# Side-chain swaps in a minibinder for a DUF192 protein

The target is a DUF192 domain-containing protein from Bdellovibrionales.

Target sequence: MKQMWNKTQNTVLVPHLEVATAFVDRGVGLLKRASLNEQEGLWINPCNSIHTFFMKFSIDCIFVTKDLVVDDLVENVAPWKVVFPRWRSRSVIELPSGSIRKSNVKKGDQLNVVS

Starting binder, 74 residues: DKKESPLGYDEENDLEMYVVQDKDKNTVTLVMEANGKRYEQTFDAKANQTDSKETRAKVKELFKAAGLEELFNQ

Folding the sequences together gives this model.
């Protein structure tokens, strides 16, 4: 239903975007996901830090500002890690490991949510 | 200086988690508040970067102390 679009590159970053808050979807309910397919991504808003406790697969993380400008890119985050806060960021997009490289998304890219 | 960052809230278990960084000591404290009580585990920020086993053990201790060990094994 929702997508994350990269306006700077005129490409679709996340074809099937799920929207979550840091509280509900990152709690116990998310512990049972076995995978995140190539077309899925989780946009956690508000959020400027994450953990991968209980996860069973690695992810890529895209930290974005309030205006959805890419602030930082963290590739291949293993399970059982804390990704420390990015204080300029207001939300995080979690993607399958390798997604940042495949999409060529860069710091400074302008993103947009499309429904 | 210490900074707090929310990590999540689980309504089913009335559980709130956040992390506190202490840059002077180079430590990270994982805090859990559940059922009106506060539990915490502190670890070296370097350990978080290098060995997931230590982080997992610390998180397990935290959940065990809070009486939520069953959630850890799901």
């Amino acid at each position: 239903m929702k997508q994350m679009w990269n306006k700077t590159q005129n490409t679709v970053l996340v074809p099937h975007l799920e929207v979550a808050t840091a509280f509900v979807d990152r709690g116990v309910g998310l512990l049972k996901r076995a995978s995140l397919n190539e077309q899925e991504g989780l946009w956690i808003n508000p959020c400027n830090s994450i953990h991968t406790f209980f996860m069973k697969f690695s992810i890529d993380c895209i930290f974005v500002t309030k205006d959805l400008v890419v602030d930082d890119l963290v590739e291949n985050v293993a399970p059982w890690k804390v990704v420390f806060p990015r204080w300029r960021s207001r939300s995080v997009i979690e993607l399958p490991s390798g997604s940042i490289r495949k999409s060529n998304v860069k710091k400074g890219d302008q993103l947009n949510v499309v429904s | 200086d210490k900074k707090e960052s929310p990590l999540g809230y689980d309504e089913e278990n009335d559980l709130e988690m956040y992390v506190v960084q202490d840059k002077d000591k180079n430590t990270v404290t994982l805090v859990m508040e559940a059922n009106g009580k506060r539990y915490e585990q502190t670890f070296d920020a370097k350990a978080n970067q290098t060995d997931s086993k230590e982080t997992r053990a610390k998180v397990k201790e935290l959940f065990k102390a809070a009486g939520l060990e069953e959630l850890f094994n799901q």

Every structure and binding outcome here is a computed prediction, with no affinity measurement behind it.

1. The first mutant puts arginine in place of the binder's Lys3, and its predicted target engagement is comparable to the starting design's. Lysine rests against the target's Trp87, while arginine only grazes it, and binder Asn48 loses touch with target Phe84. Neither loss seems to matter much, and the starting design remains the running best.

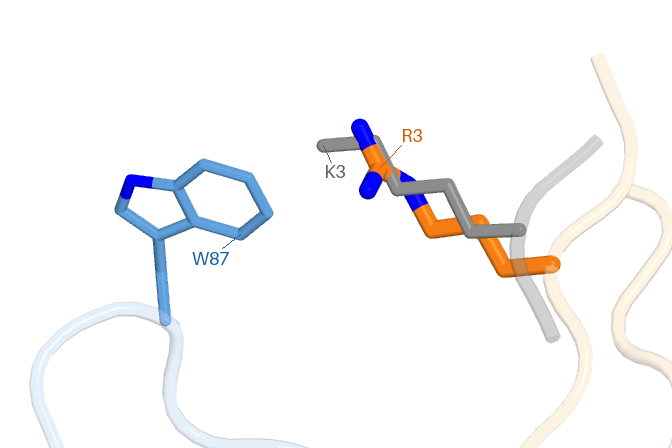
Arginine in place of Lys3 near target Trp87, with the old side chain gray, the new one orange and target residues blue. These views use one predicted model apiece and draw its polar contacts as dashes; the discussion ignores those that don't recur across predictions.

2. Threonine in place of Ser5 appears to have no real effect on predicted binding. Serine skims the target's Asn48, Ser49 and Pro85. Threonine, with its extra methyl group, settles against Pro85, and binder Val19 picks up target Val82. The added packing brings no clear benefit, so serine stays.

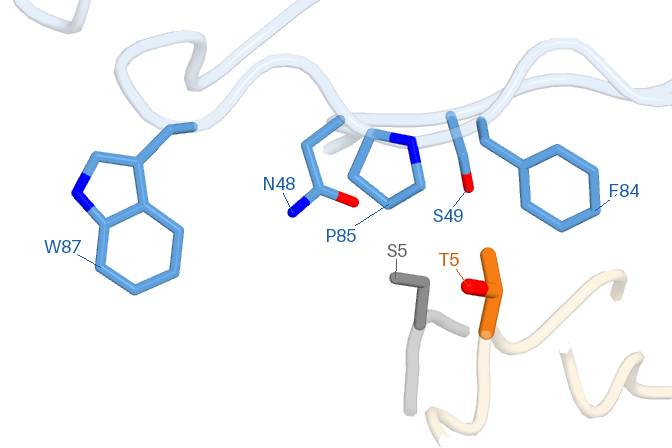
Threonine in place of Ser5, with target Asn48, Ser49, Phe84, Pro85 and Trp87.

3. With leucine in place of Tyr9, predicted affinity falls. Tyrosine packs against the target's Phe23 and makes a backbone-to-backbone hydrogen bond with it, whereas the mutant cannot be placed reliably on the target. Leucine offers the same backbone groups, so the aromatic ring may help seat this first binder strand. The swap is dropped.

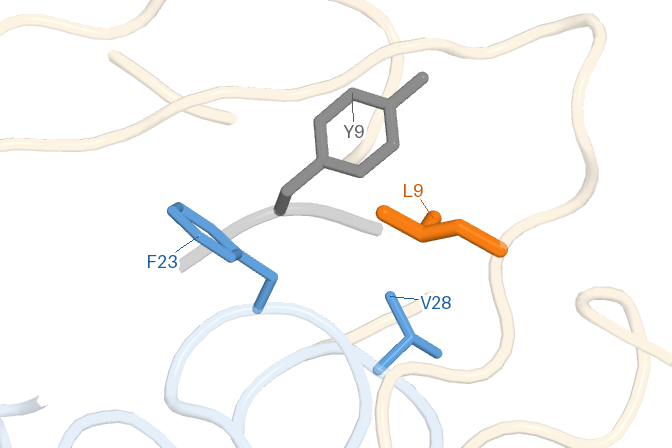
Leucine in place of Tyr9, overlaid on the earlier pose, with target Phe23 and Val28.

4. Next come histidine in place of Leu7, isoleucine in place of Val28 and asparagine in place of Leu71, and this mutant is predicted to bind more loosely. In the running best, Leu7 lies against target Ile50 and His51, Val28 meets Phe84, and Leu71 brushes Phe54. The mutant's pose is uncertain. Making two greasy positions polar is a plausible cause, but the swaps cannot be separated, and none is kept.

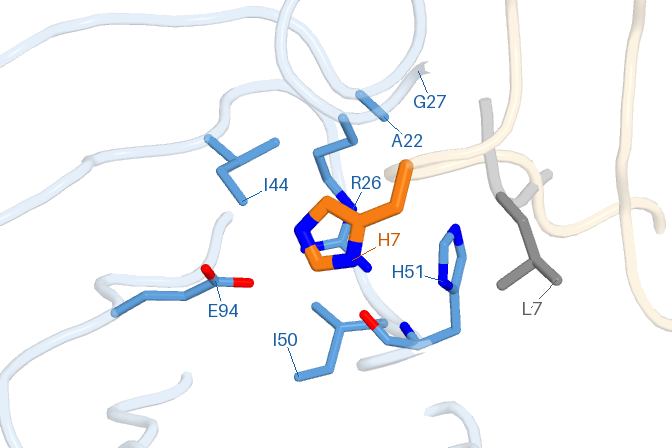
Histidine in place of Leu7, overlaid on the earlier pose, with target residues including Ile50 and His51.

5. Leucine in place of Gln49, with lysine in place of Gln74, reduces predicted engagement. The backbone of Gln49 hydrogen-bonds to target Lys81, and Gln74 sits at the fringe of target Lys32 and Lys56. Another positive charge there could be repelled, though with no dependable pose that is only a guess. Both glutamines stay.

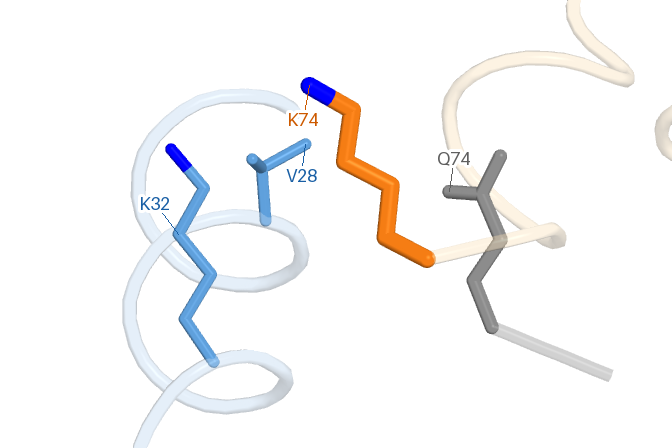
Lysine in place of Gln74, with target Val28 and Lys32.

6. Alanine in place of Glu4, tryptophan in place of Tyr9 and lysine in place of Asn48 appear to improve predicted binding greatly. Asn48 hydrogen-bonds to target Lys81 and Val82 and packs on Val82 and Phe84. Lys48 instead forms a salt bridge with target Asp72, makes backbone hydrogen bonds to Phe84 and Arg86, and leans on Arg86 despite their shared charge. Trp9 moves the backbone pairing from target Phe23 to Gly27, and Ala4 grazes Trp87. The lysine's contacts look the most persuasive, but the three swaps share the credit, and all enter the running best.

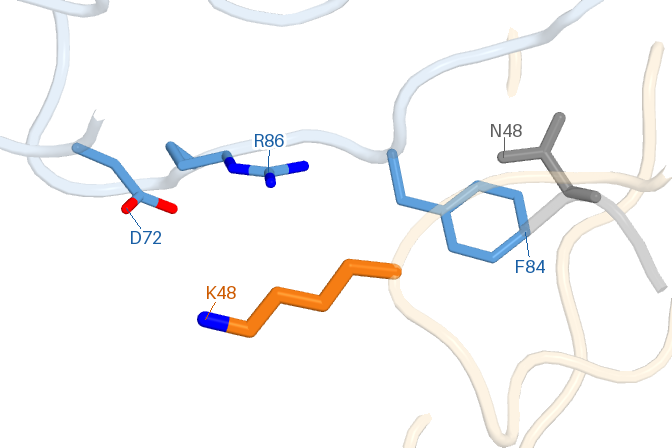
Lysine in place of Asn48, with the old binder overlaid on the new pose, beside target Asp72, Phe84 and Arg86.

7. For alanine in place of Asp10, valine in place of Gln21 and methionine in place of Leu71, the prediction is an affinity loss. Gln21 hydrogen-bonds to target Trp87, while valine can only pack against it and Pro85. Positions 10 and 71 lose their faint contacts with target Gly27 and Phe54, and the binder shifts. The missing hydrogen bond may contribute. The running best is unchanged.

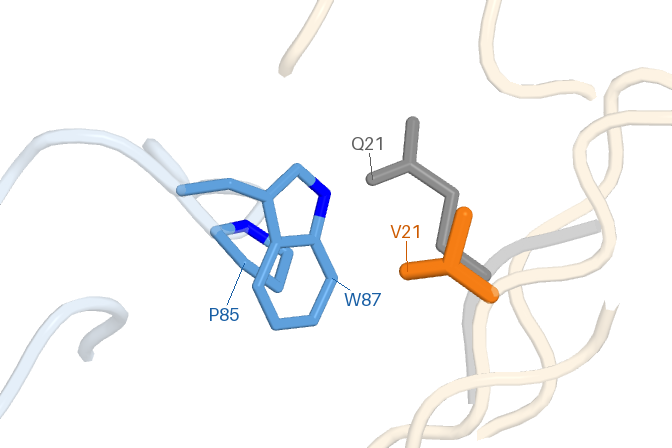
Valine in place of Gln21, with target Pro85 and Trp87.

8. Serine in place of Asp10, plus phenylalanine in place of Ala45, gives a mutant predicted to bind far more loosely. Ser10 loses the light touch on target Gly27. Phe45 meets target Phe84 just as alanine does, but the binder repositions, and its Ser5 lets go of target Asn48 and Pro85. The ring may be too bulky for this loop position. Neither swap is retained.

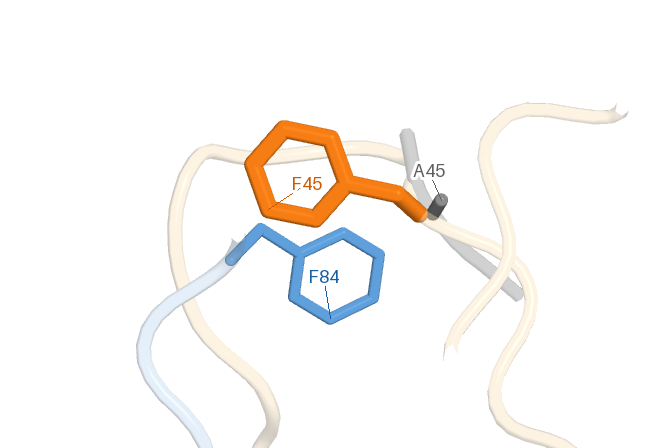
Phenylalanine in place of Ala45, with target Phe84.

9. With lysine in place of Gly8 and alanine in place of both Val28 and Phe72, predicted engagement drops sharply. Ala28 still reaches target Phe84, but Ala72 gives up Trp80 and barely meets Phe54, both of which the phenylalanine covers. Glycine lies near target Arg26 and Gly27, whereas Lys8 grazes Leu31 in an altered pose. Lost aromatic packing and a crowded strand could both be responsible, and the mutant is set aside.

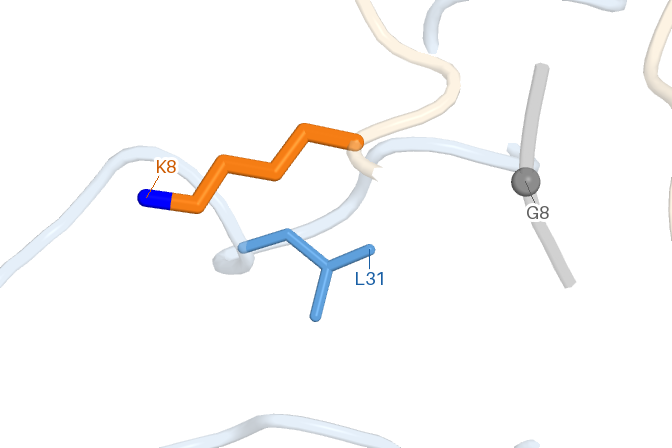
Lysine in place of Gly8, with the old binder overlaid on the new pose, beside target Leu31.

10. Tyrosine in place of Ala47 appears to impair predicted binding. Either side chain only brushes target Phe84, but with tyrosine the binder moves. Its Lys48 loses the salt bridge to target Asp72, and its Ala45 comes off Phe84. The larger residue seems to disturb its loop neighbours without gaining a grip of its own, so alanine stays.

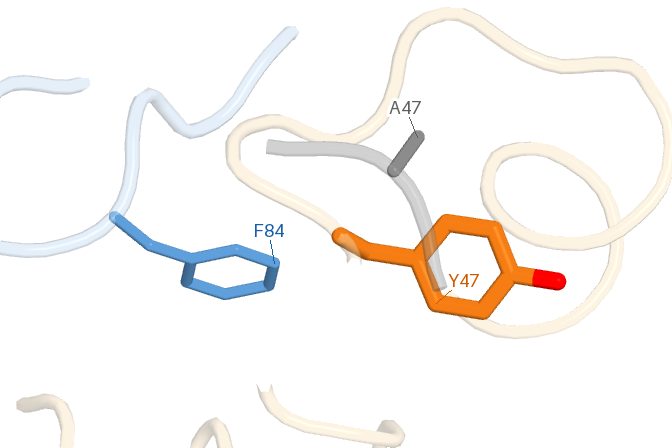
Tyrosine in place of Ala47, with target Phe84.

11. Lysine in place of Arg56 brings a gain in predicted affinity. Both residues reach from the binder's first helix to lie against target Trp80, and a long, positively charged side chain generally suits an indole ring. The contacts do not explain the preference for lysine. This mutant becomes the running best.

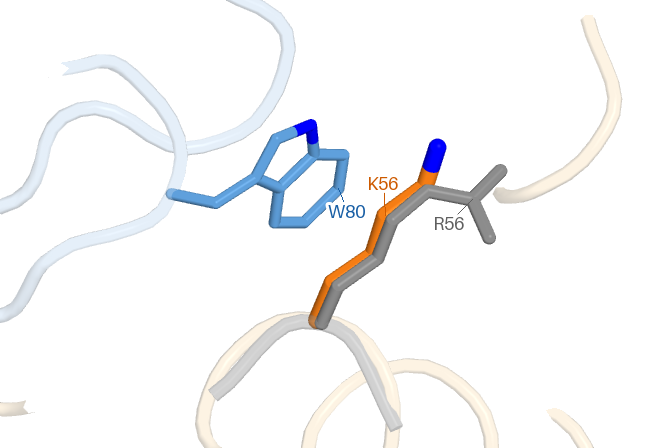
Lysine in place of Arg56, with target Trp80.

12. A mutant with glutamate in place of Pro6, isoleucine in place of Leu7 and histidine in place of Gln49 is predicted to bind much more loosely. Ile7 keeps target His51 and reaches Phe53, but gives up leucine's contacts with Ser49 and Ile50. Position 6 goes from skimming target Ser49 to packing on Phe23. His49 keeps glutamine's packing on target Lys81 and Val83 and adds a hydrogen bond to Lys81. These contacts hardly account for so large a drop. All three swaps are discarded.

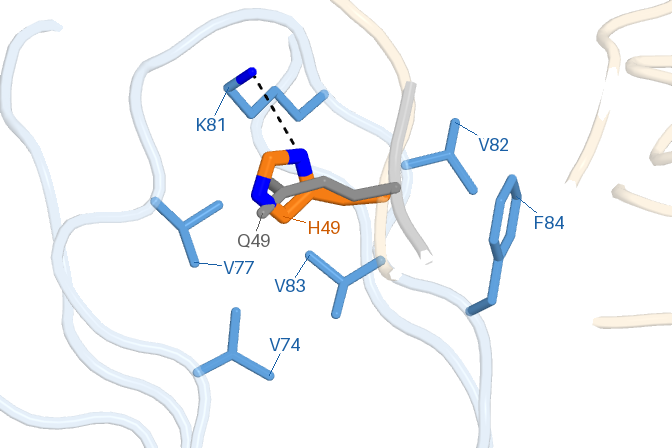
Histidine in place of Gln49, with target residues including Lys81, Val82 and Val83.

13. Glutamate in place of Ala4 and tyrosine in place of Trp9, both the starting residues, improve predicted engagement. Position 4 grazes target Trp87 either way. Trp9 by now rests on target Ala22, whereas tyrosine packs against Arg26, hydrogen-bonds to it and pairs backbones with Val28. Binder Gly8 also pairs with Arg26, and Leu7 extends to target Phe53 and Val82. A better-seated first strand is the likely explanation, and both swaps join the running best.

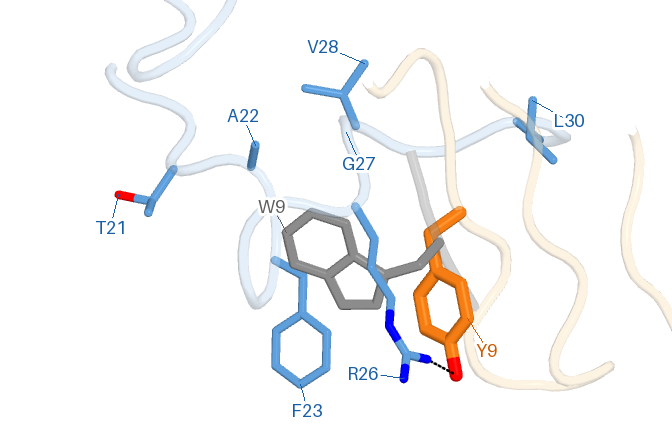
Tyrosine in place of Trp9, with target residues including Ala22, Arg26 and Val28.

14. Arginine in place of Leu7, phenylalanine in place of Asp51 and leucine in place of Phe72 appear to impair predicted binding severely. Leu7 nestles among target Ser49, Ile50, His51, Phe53 and Val82, but arginine makes no lasting contact, probably because a charge fits that largely nonpolar patch poorly. Leu72 keeps target Phe54 and loses Trp80. Phe51 packs on Phe53 and Trp80, where aspartate only brushes Trp80, yet the binder shifts and its Gly8 unpairs from target Arg26. Nothing is carried forward.

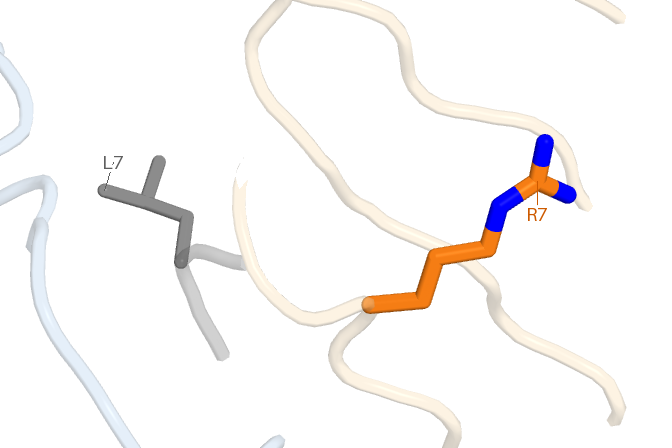
Arginine in place of Leu7, with the old binder overlaid on the new pose and no target residue near enough to draw.

15. Isoleucine in place of Lys56 causes a large loss in predicted affinity. It still touches target Trp80, but the pose changes, and binder Leu7 comes away from target His51 and Phe53. Since arginine and lysine both fare better, this position seems to need length or positive charge as well as greasy contact. Lysine stays.

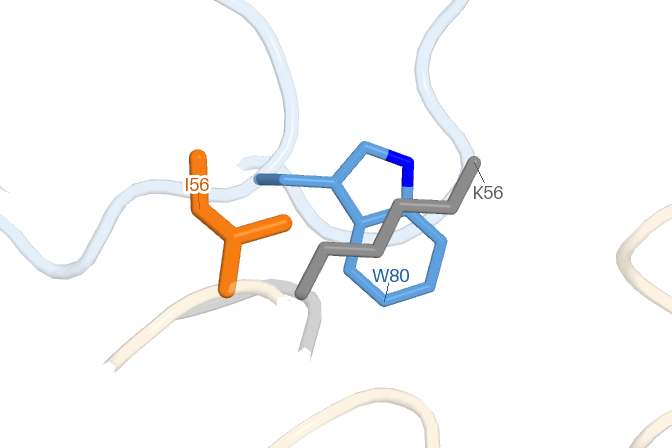
Isoleucine in place of Lys56, with target Trp80.

16. With glutamate in place of Ser5, aspartate in place of Gly8 and lysine in place of Asp10, the binder is predicted to hold the target far more loosely. Position 5 loses its hydrogen bond to target Asn48 and its packing on Pro85 and Trp87. Position 8 trades backbone pairing with target Arg26 for contact with Val24, and position 10 leaves Leu31. The first strand seems to be unseated as the binder shifts, and the running best stands.

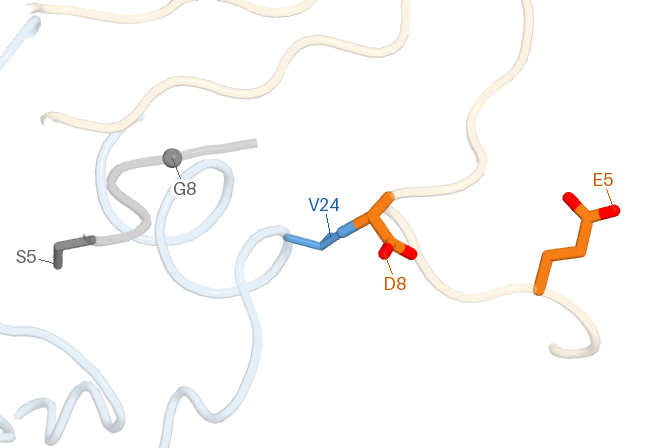
Glutamate in place of Ser5 and aspartate in place of Gly8, with the old binder overlaid on the new pose, beside target Val24.

17. Valine in place of Lys3, with isoleucine in place of Phe72, greatly reduces predicted engagement. Valine preserves the contact with target Trp87. Isoleucine, however, reaches only target Phe54, where phenylalanine spans Phe54 and Trp80, and binder Leu7 loses target Phe53 and Val82. Every replacement for Phe72 gives up Trp80, which suggests the ring matters, although none is tried alone. Neither swap is kept.

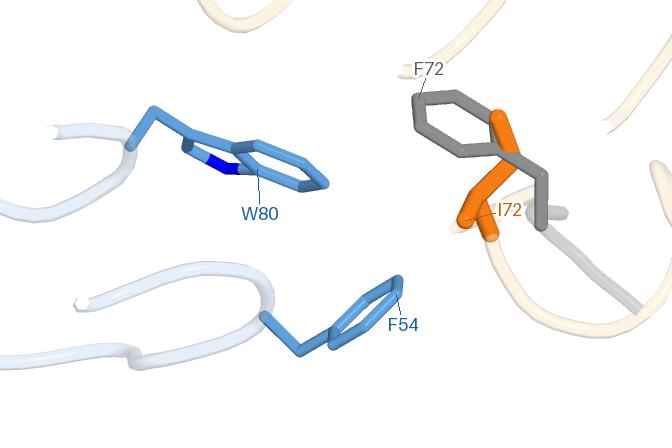
Isoleucine in place of Phe72, with target Phe54 and Trp80.

The overall best is mutant 13, which has a confidently modelled interface and is predicted to bind far better than the start. It differs only by lysine in place of Asn48 and lysine in place of Arg56, so the other two swaps in mutant 6 prove dispensable.

Final binder: DKKESPLGYDEENDLEMYVVQDKDKNTVTLVMEANGKRYEQTFDAKAKQTDSKETKAKVKELFKAAGLEELFNQ

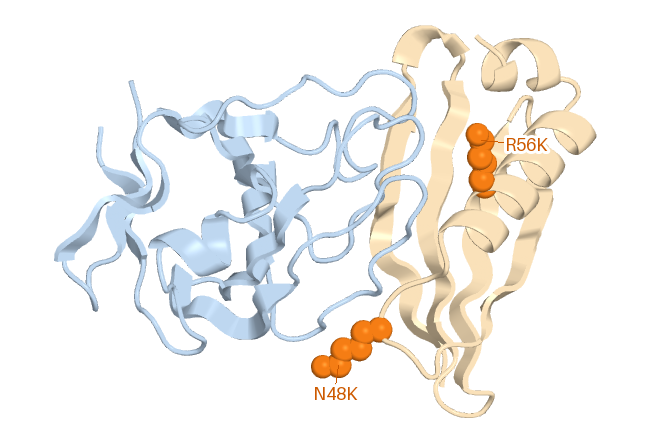
The final complex, with the target pale blue, the binder pale orange and the side chains that differ from the start as orange spheres.

For this target, the predictions favor a binder that grips several loops at once. On the binder's first strand, that means a small polar residue at 5, leucine at 7 for the patch around target Ile50, His51 and Phe53, and glycine and tyrosine at 8 and 9 to pair with target Arg26 and Val28. In the binder's loop, they favor lysine at 48 reaching target Asp72, with small residues at 45 and 47 beside target Phe84. On the helices, they favor lysine at 56 against target Trp80 and phenylalanine at 72 spanning Trp80 and Phe54.

Single swaps argue against leucine at 9, tyrosine at 47 and isoleucine at 56. With less certainty, because the swaps come in groups, the predictions also disfavor polar residues at 7, charged ones at 8, bulk at 45 and anything smaller than phenylalanine at 72.